Client: The target is the guanine nucleotide exchange factor MSS4-like protein of Sarcoptes scabiei: MAEPEEICEDPPLKFEVNDAGKNAINVYCKIPGCKSLVFLADCALLEQYERVLPIDKTETLVKRFWRIDNMYQFENVSFTQEADTKDGKIKYLACCDCEYGPIGFQDLDTKICYVACDRVCYADCSSR

The starting nanobody, numbered sequentially along its chain, is: EVQLVESGGGLVQAGGSLRLSCVASGITISNNILAWYRQPPGNERDWVATIPGEKTYYADSVKGRFTVSRDNAKNTLYLQMNSLEPEDTATYYCWDDSYDIWGQGTLVTVSS

Predicted complex (target, then binder):
């Protein structure tokens, strides 16, 4: 179903944010069976940040990210290929265990990492 | 135009083996996340196995008995099922994460 080009309303959040604006619960790889922990609760700020990611061999606009300023807060993330984009140089992020990606990117100028809220799991992603 | 088509299901005696196939069309599966699910009669769909590249993951109930694999040249996902038990009776579906699509399913019946 196509959505309007304008932002009418964001869909309801499938996850909770704590009083500090950070993830209220642990964040996991979305791949069924992987169960890799990406980062613990209280690590990442929710941020509205529009970025196109190459998802499933297409480019898709992503509007909500978990922002992590210190890469050492990740439990299991791989920094993969570099890309030159019109918004700067980045490295894509992937699951360290199963290599699923891109789940986000690191801005190579600021070193800030962004993980797409919809490319990770907050509960059991094996249910379909 | 994107389709997944399962085949290879049938009736088999407990202890037997079957190999299921899932042929993809309209997409190339080489870098996609592919999984097998099954729906036992009267129950919800259960996860069976996932192959998100070269790694494989299995539900505890099938570990050691089932093997998921992929043949990129044939654009086909496989599920080798050995040492089948009556509890494995279900309709088996393949699933592609990229397009969030399912096949029509193939029925496996394991008799005692």
């Amino acid at each position: 179903m196509a959505e309007p080009e304008e932002i009418c309303e964001d869909p309801p959040l499938k996850f909770e944010v704590n009083d500090a604006g950070k993830n209220a619960i642990n964040v996991y790889c979305k791949i069924p069976g992987c169960k890799s922990l990406v980062f613990l609760a209280d690590c990442a700020l929710l941020e509205q940040y529009e970025r196109v990611l190459p998802i499933d061999k297409t480019e898709t606009l992503v509007k909500r990210f978990w922002r992590i300023d210190n890469m050492y807060q990740f439990e299991n993330v791989s920094f993969t290929q570099e890309a030159d984009t019109k918004d700067g140089k980045i490295k894509y992020l992937a699951c360290c265990d199963c290599e699923y990606g891109p789940i986000g990117f690191q801005d190579l100028d600021t070193k800030i990492c962004y993980v797409a809220c919809d490319r990770v799991c907050y509960a059991d992603c094996s249910s379909r | 135009e994107v389709q997944l088509v399962e085949s290879g299901g049938g009736l088999v005696q407990a202890g037997g083996s079957l190999r299921l196939s899932c042929v993809a069309s309209g997409i190339t599966i080489s870098n996609n996340i592919l999984a097998w699910y099954r729906q036992p009669p009267g129950n919800e769909r259960d996860w069976v196995a996932t192959i998100p590249g070269e790694k494989t993951y299995y539900a505890d109930s099938v570990k050691g008995r089932f093997t998921v694999s992929r043949d990129n040249a044939k654009n086909t996902l496989y599920l080798q099922m050995n040492s089948l038990e009556p509890e494995d009776t279900a309709t088996y579906y393949c699933w592609d994460d990229s397009y969030d699509i399912w096949g029509q399913g193939t029925l496996v019946t394991v008799s005692s």

Consultant: Every structure, gain, loss and tie discussed here is a computational estimate, not a measurement.

Client: The first round is Asn31Met, in CDR1. How does it fare?

Consultant: The calculation is essentially indifferent, so the starting design remains the template. Asn31 has no stable target contact, whereas methionine rests against the target's Lys57. The pose shifts and binder Thr50 meets target Pro32, but neither contact brings a clear advantage.

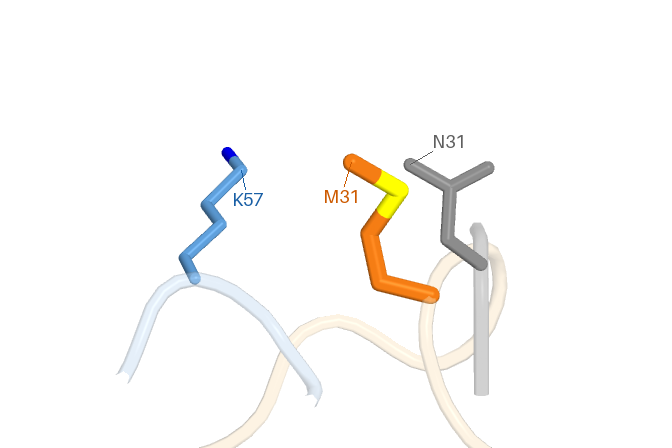
Asn31Met beside target Lys57, with the old side chain gray, the new one orange and target residues blue. Dashes in these pictures mark polar contacts in a single prediction; the text counts only contacts that most of the models share.

Client: What about Tyr57His + Ser98Asn, in CDR2 and CDR3?

Consultant: That pair is disfavored by the calculation. Binder Tyr57 lies against target Cys98, while binder Ser98 has no lasting contact. The variant cannot be placed reliably, so its contacts are unknown. A smaller, more polar ring may suit the cysteine less well, but either substitution could be responsible.

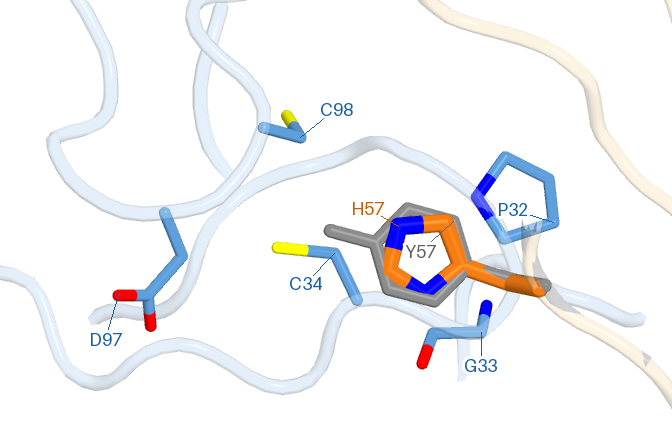
Tyr57His laid onto the earlier pose, near target Pro32, Gly33, Cys34 and Cys98.

Client: And Pro52Tyr + Ser98Ala, in the same loops?

Consultant: The calculation favors this pair, and it becomes the template. In CDR2, Pro52 touches target Ile31, while tyrosine reaches both Ile31 and target Tyr100. The pose shifts, bringing binder Thr50 against target Pro32. Binder Ala98, like the serine, makes no stable contact. Broader hydrophobic coverage by the ring is a plausible explanation, although the substitutions are not separated.

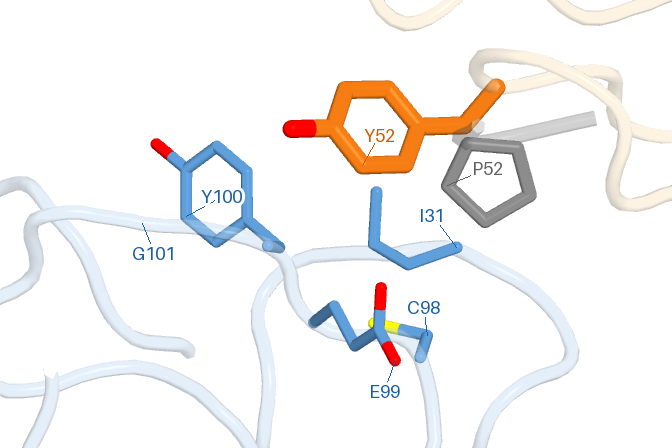
Pro52Tyr with target Ile31, Cys98, Glu99 and Tyr100.

Client: What happens with Tyr52Val + Asp100Trp?

Consultant: It is strongly disfavored, and no dependable pose emerges. Valine may be too short to span the target's Ile31 and Tyr100 as tyrosine does. Binder Asp100, in CDR3, has no steady contact in the template, but a bulky tryptophan there could also be disruptive.

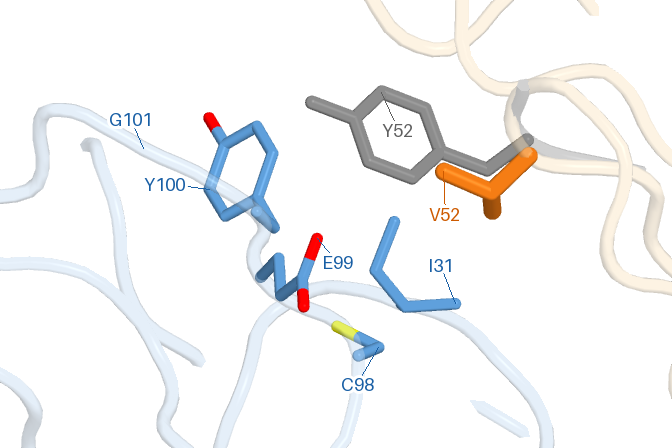
Tyr52Val laid onto the earlier pose, near target Ile31, Cys98 and Tyr100.

Client: How about Tyr52Ile + Ala98Ser?

Consultant: This too is heavily disfavored by the calculation, with no reliable placement. It restores the starting serine, so it differs from the starting design only by isoleucine for proline at 52. I infer that hydrophobicity alone is not enough beside target Ile31 and Tyr100, and that shape matters, though losing Ala98 may contribute.

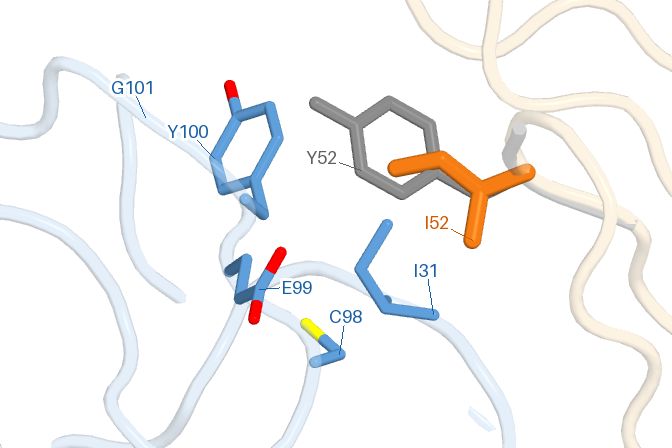
Tyr52Ile laid onto the earlier pose, near target Ile31, Cys98 and Tyr100.

Client: Back in CDR1, what does Asn31Asp do?

Consultant: It comes out about level, and the template stays. Asparagine now grazes the target's Asp56, and aspartate grazes both Asp56 and Lys57. With methionine also neutral, this position seems peripheral to the interface.

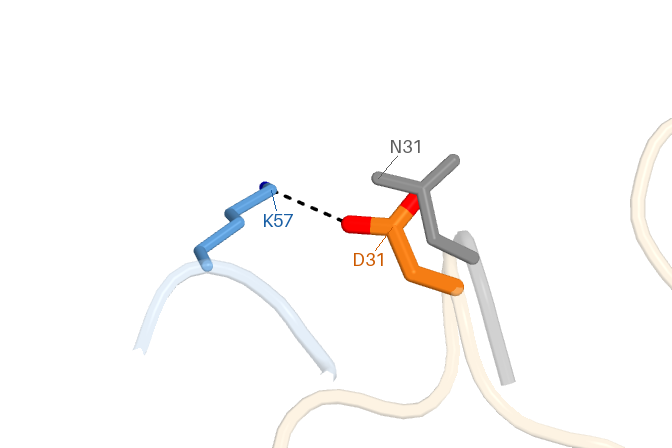
Asn31Asp beside target Lys57.

Client: And Tyr52Pro + Tyr57Leu, both in CDR2?

Consultant: The calculation shows no real preference, so the template is kept. Proline gives up the contacts with target Ile31 and Tyr100. Leucine retains target Gly33 and Cys34 but loses Tyr57's contacts with Ile31 and Cys98. Meanwhile binder Thr50 reaches Ile31, and binder Glu54 approaches the similarly charged target Glu99. Gains and losses may be cancelling.

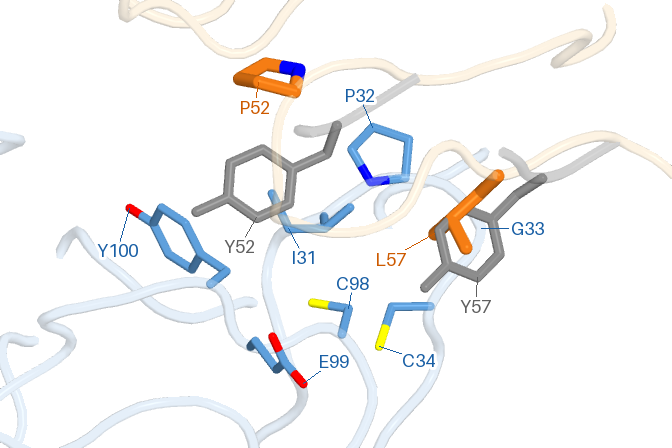
Tyr52Pro + Tyr57Leu with target Ile31, Gly33, Cys34, Cys98 and Tyr100.

Client: What is the verdict on Ile33Ser + Asp100Gln?

Consultant: It is sharply disfavored. Ile33, in CDR1, nestles against the target's Ile31 and Tyr100, while serine merely brushes Ile31. Binder Gln100 adds only faint contacts with target Lys30 and Arg128. Lost hydrophobic packing is a likely cause, although removing a negative charge near those basic residues may matter too.

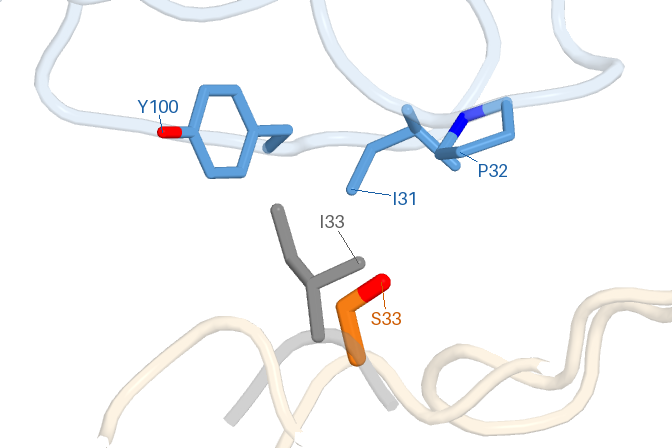
Ile33Ser with target Ile31, Pro32 and Tyr100.

Client: How does Tyr57Met + Asp97Tyr compare?

Consultant: The calculation disfavors it. Methionine keeps target Gly33 and Cys34 but not Ile31 or Cys98. In CDR3, Asp97 forms a salt bridge with target Lys30, and tyrosine can lean on that lysine but cannot pair with its charge. Binder Tyr52 gains packing and a backbone hydrogen bond at target Cys98, apparently too little to compensate.

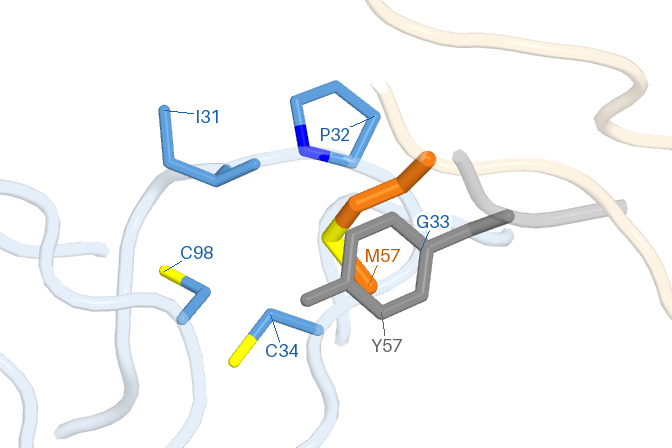
Tyr57Met with target Ile31, Gly33, Cys34 and Cys98.

Client: And Tyr52Ile + Tyr57Arg?

Consultant: This combination is also disfavored. Isoleucine holds target Ile31 but misses Tyr100. Arginine hydrogen-bonds to the target's Gly33 backbone and touches Cys34, yet loses Ile31 and Cys98, and binder Thr50 comes off target Pro32. The polar bond seems a poor trade for that nonpolar packing.

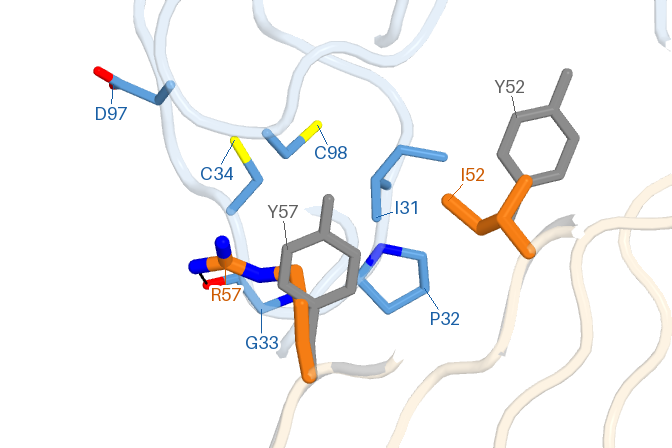
Tyr52Ile + Tyr57Arg, with the old binder laid onto the new pose, near target Ile31, Gly33, Cys34 and Cys98.

Client: What about Tyr57Phe alone?

Consultant: It is favored by the calculation and becomes the template. Both rings touch target Ile31, Gly33, Cys34 and Cys98, so the contacts do not explain the gain. Only the hydroxyl is removed, which suggests that this patch prefers a wholly nonpolar side chain.

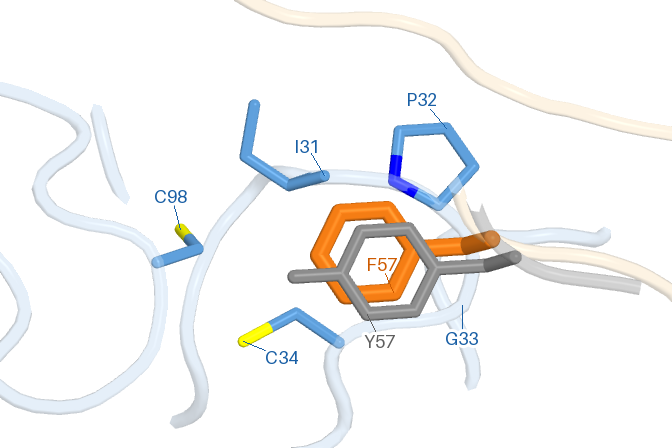
Tyr57Phe with target Ile31, Gly33, Cys34 and Cys98.

Client: How does Thr50Ile, in CDR2, turn out?

Consultant: The calculation strongly disfavors it, and the variant has no trustworthy pose. Threonine sits against target Pro32 and hydrogen-bonds to its backbone. Isoleucine is larger and lacks the hydroxyl, so it probably forfeits that bond and may crowd the loop.

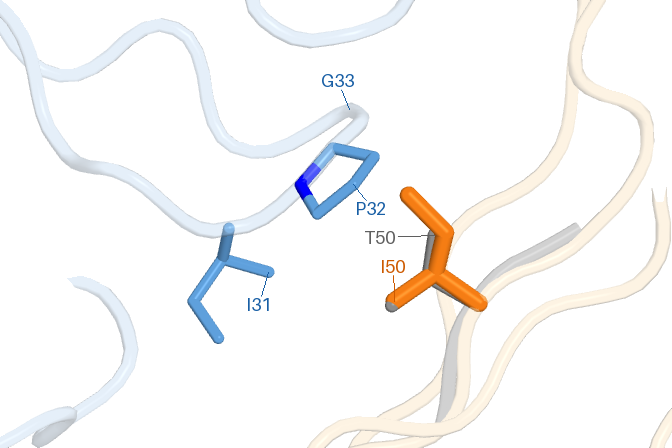
Thr50Ile laid onto the earlier pose, near target Ile31, Pro32 and Gly33.

Client: And Phe57Leu?

Consultant: Leucine is favored, and this variant takes over as the template. It keeps target Ile31, Gly33 and Cys34 while releasing Cys98. Binder Tyr52 now hydrogen-bonds to that cysteine's backbone, and binder Thr50 reaches Ile31. Framework Tyr37 moves its hydrogen bond from the backbone of target Ser126 to that of Cys125. The smaller side chain may let its neighbors settle more closely. The result also suggests that Pro52 offset leucine's benefit in the earlier pair.

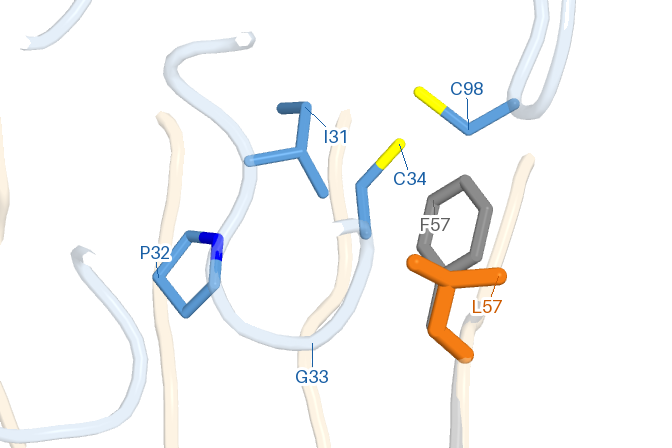
Phe57Leu, with the old binder laid onto the new pose, near target Ile31, Gly33, Cys34 and Cys98.

Client: What does Lys55His + Leu57Gln do in CDR2?

Consultant: It is disfavored by a wide margin. Lys55 rests against target Glu99, whereas histidine contacts target Cys98 and bonds to its backbone. Glutamine keeps only Gly33 of leucine's target partners. Binder Tyr52 loses its hold on Cys98, and binder Thr50 loses Ile31. A polar residue at 57 probably fits this patch poorly, though histidine may also displace Tyr52.

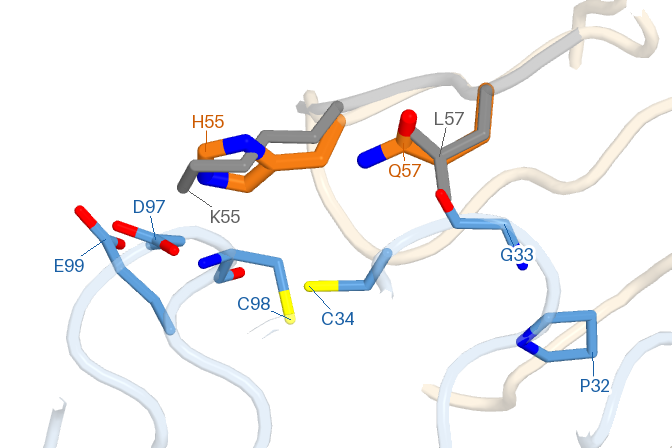
Lys55His + Leu57Gln, with the old binder laid onto the new pose, near target Gly33, Cys34, Cys98 and Glu99.

Client: And Ile33Val + Tyr52Arg?

Consultant: The calculation heavily disfavors them. The shorter valine retains target Ile31 but loses Lys30 and Tyr100. Arginine touches target Tyr100 and bonds to the backbones of Cys98 and Glu99, but gives up tyrosine's packing on Ile31 and Cys98. Binder Lys55 trades Glu99 for a bond to the Cys98 backbone, and binder Thr50 no longer presses on Ile31 or Pro32. Again, hydrogen bonds seem unable to replace the nonpolar fit.

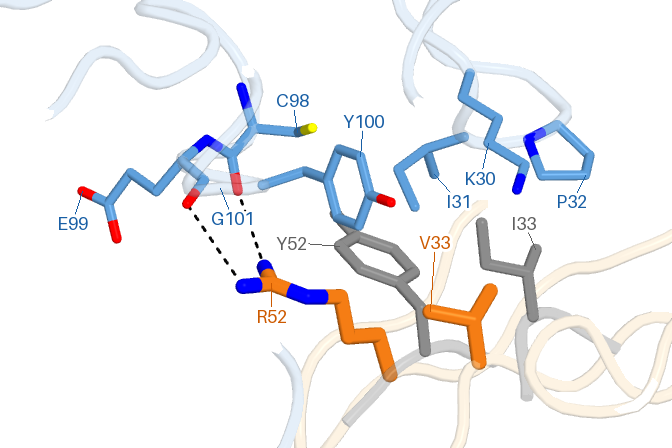
Ile33Val + Tyr52Arg with target Lys30, Ile31, Cys98, Glu99 and Tyr100.

Client: How about Lys55Arg + Asp97Ser?

Consultant: That pair is disfavored. Arginine stays against target Glu99 and adds a salt bridge to it, but serine loses both Asp97's packing and its salt bridge with target Lys30. The Lys30 pairing may be the more valuable, although neither substitution appears alone.

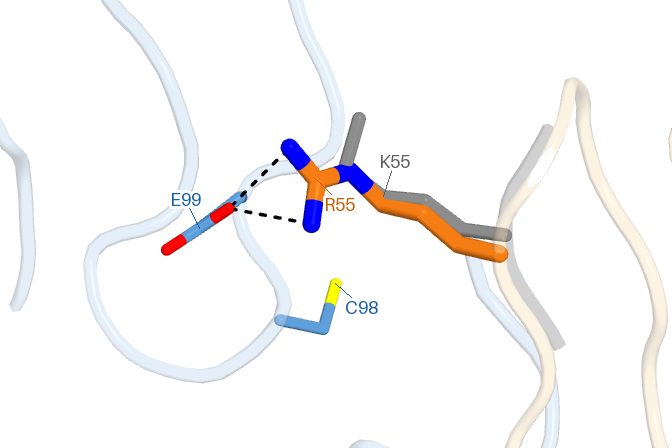
Lys55Arg with target Cys98 and Glu99.

Client: And Leu57Ala?

Consultant: It is strongly disfavored by the calculation. Alanine has no stable contact where leucine covers target Ile31, Gly33 and Cys34. Binder Thr50 also loses Ile31, and binder Tyr37 loses its packing on target Ser126. A methyl group is apparently too small to support this part of the interface.

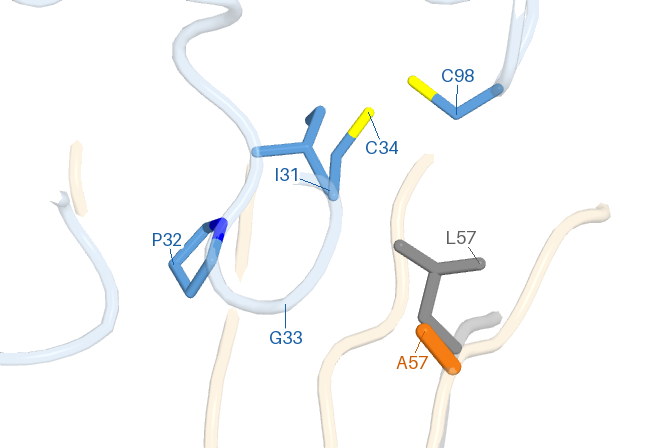
Leu57Ala with target Ile31, Gly33, Cys34 and Cys98.

Client: Which design comes out best overall?

Consultant: The template carrying Pro52Tyr + Tyr57Leu + Ser98Ala. The calculation favors it greatly over the start, and its interface is predicted with confidence: EVQLVESGGGLVQAGGSLRLSCVASGITISNNILAWYRQPPGNERDWVATIYGEKTLYADSVKGRFTVSRDNAKNTLYLQMNSLEPEDTATYYCWDDAYDIWGQGTLVTVSS

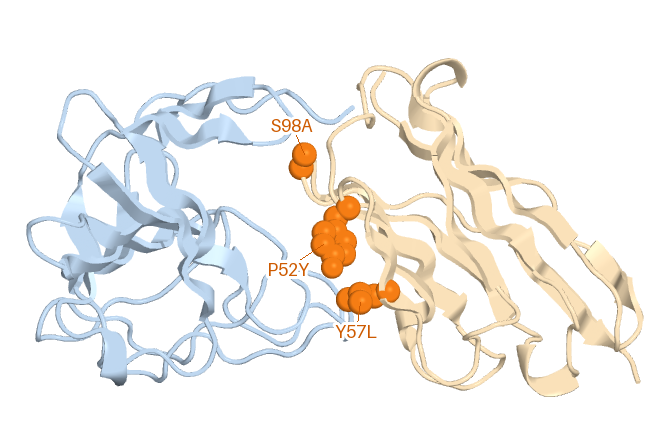
The final complex, with the target pale blue, the binder pale orange and the side chains that differ from the start as orange spheres.

Client: So what does this target want from a binder?

Consultant: The predictions favor close, largely nonpolar packing on the target's Ile31 to Cys34 loop and the neighboring Cys98 and Tyr100. Single substitutions give the firmest lessons. Binder position 57 does best with a medium-sized hydrophobic side chain, leucine ahead of phenylalanine and phenylalanine ahead of tyrosine. Position 50 favors threonine, which hydrogen-bonds to the target's Pro32 backbone, over isoleucine.

Paired substitutions point, less certainly, to tyrosine at 52 and isoleucine at 33, both spanning target Ile31 and Tyr100, and to aspartate at 97 opposite target Lys30. Binder position 31 appears tolerant, and Ala98 has no separately demonstrated role.

The modelled interface also uses binder Trp47 and Trp95 on target Pro32, and binder Tyr37, Trp95 and Trp102 around target Arg128, though none of these is varied. Binder Asp100 forms a salt bridge with that arginine, and binder Lys55 lies against target Glu99.

The predictions argue against alanine or polar residues at 57, valine, isoleucine or arginine at 52, shortening 33, and removing the charge at 97. Above all, they disfavor giving up the nonpolar fit in exchange for extra polar contacts.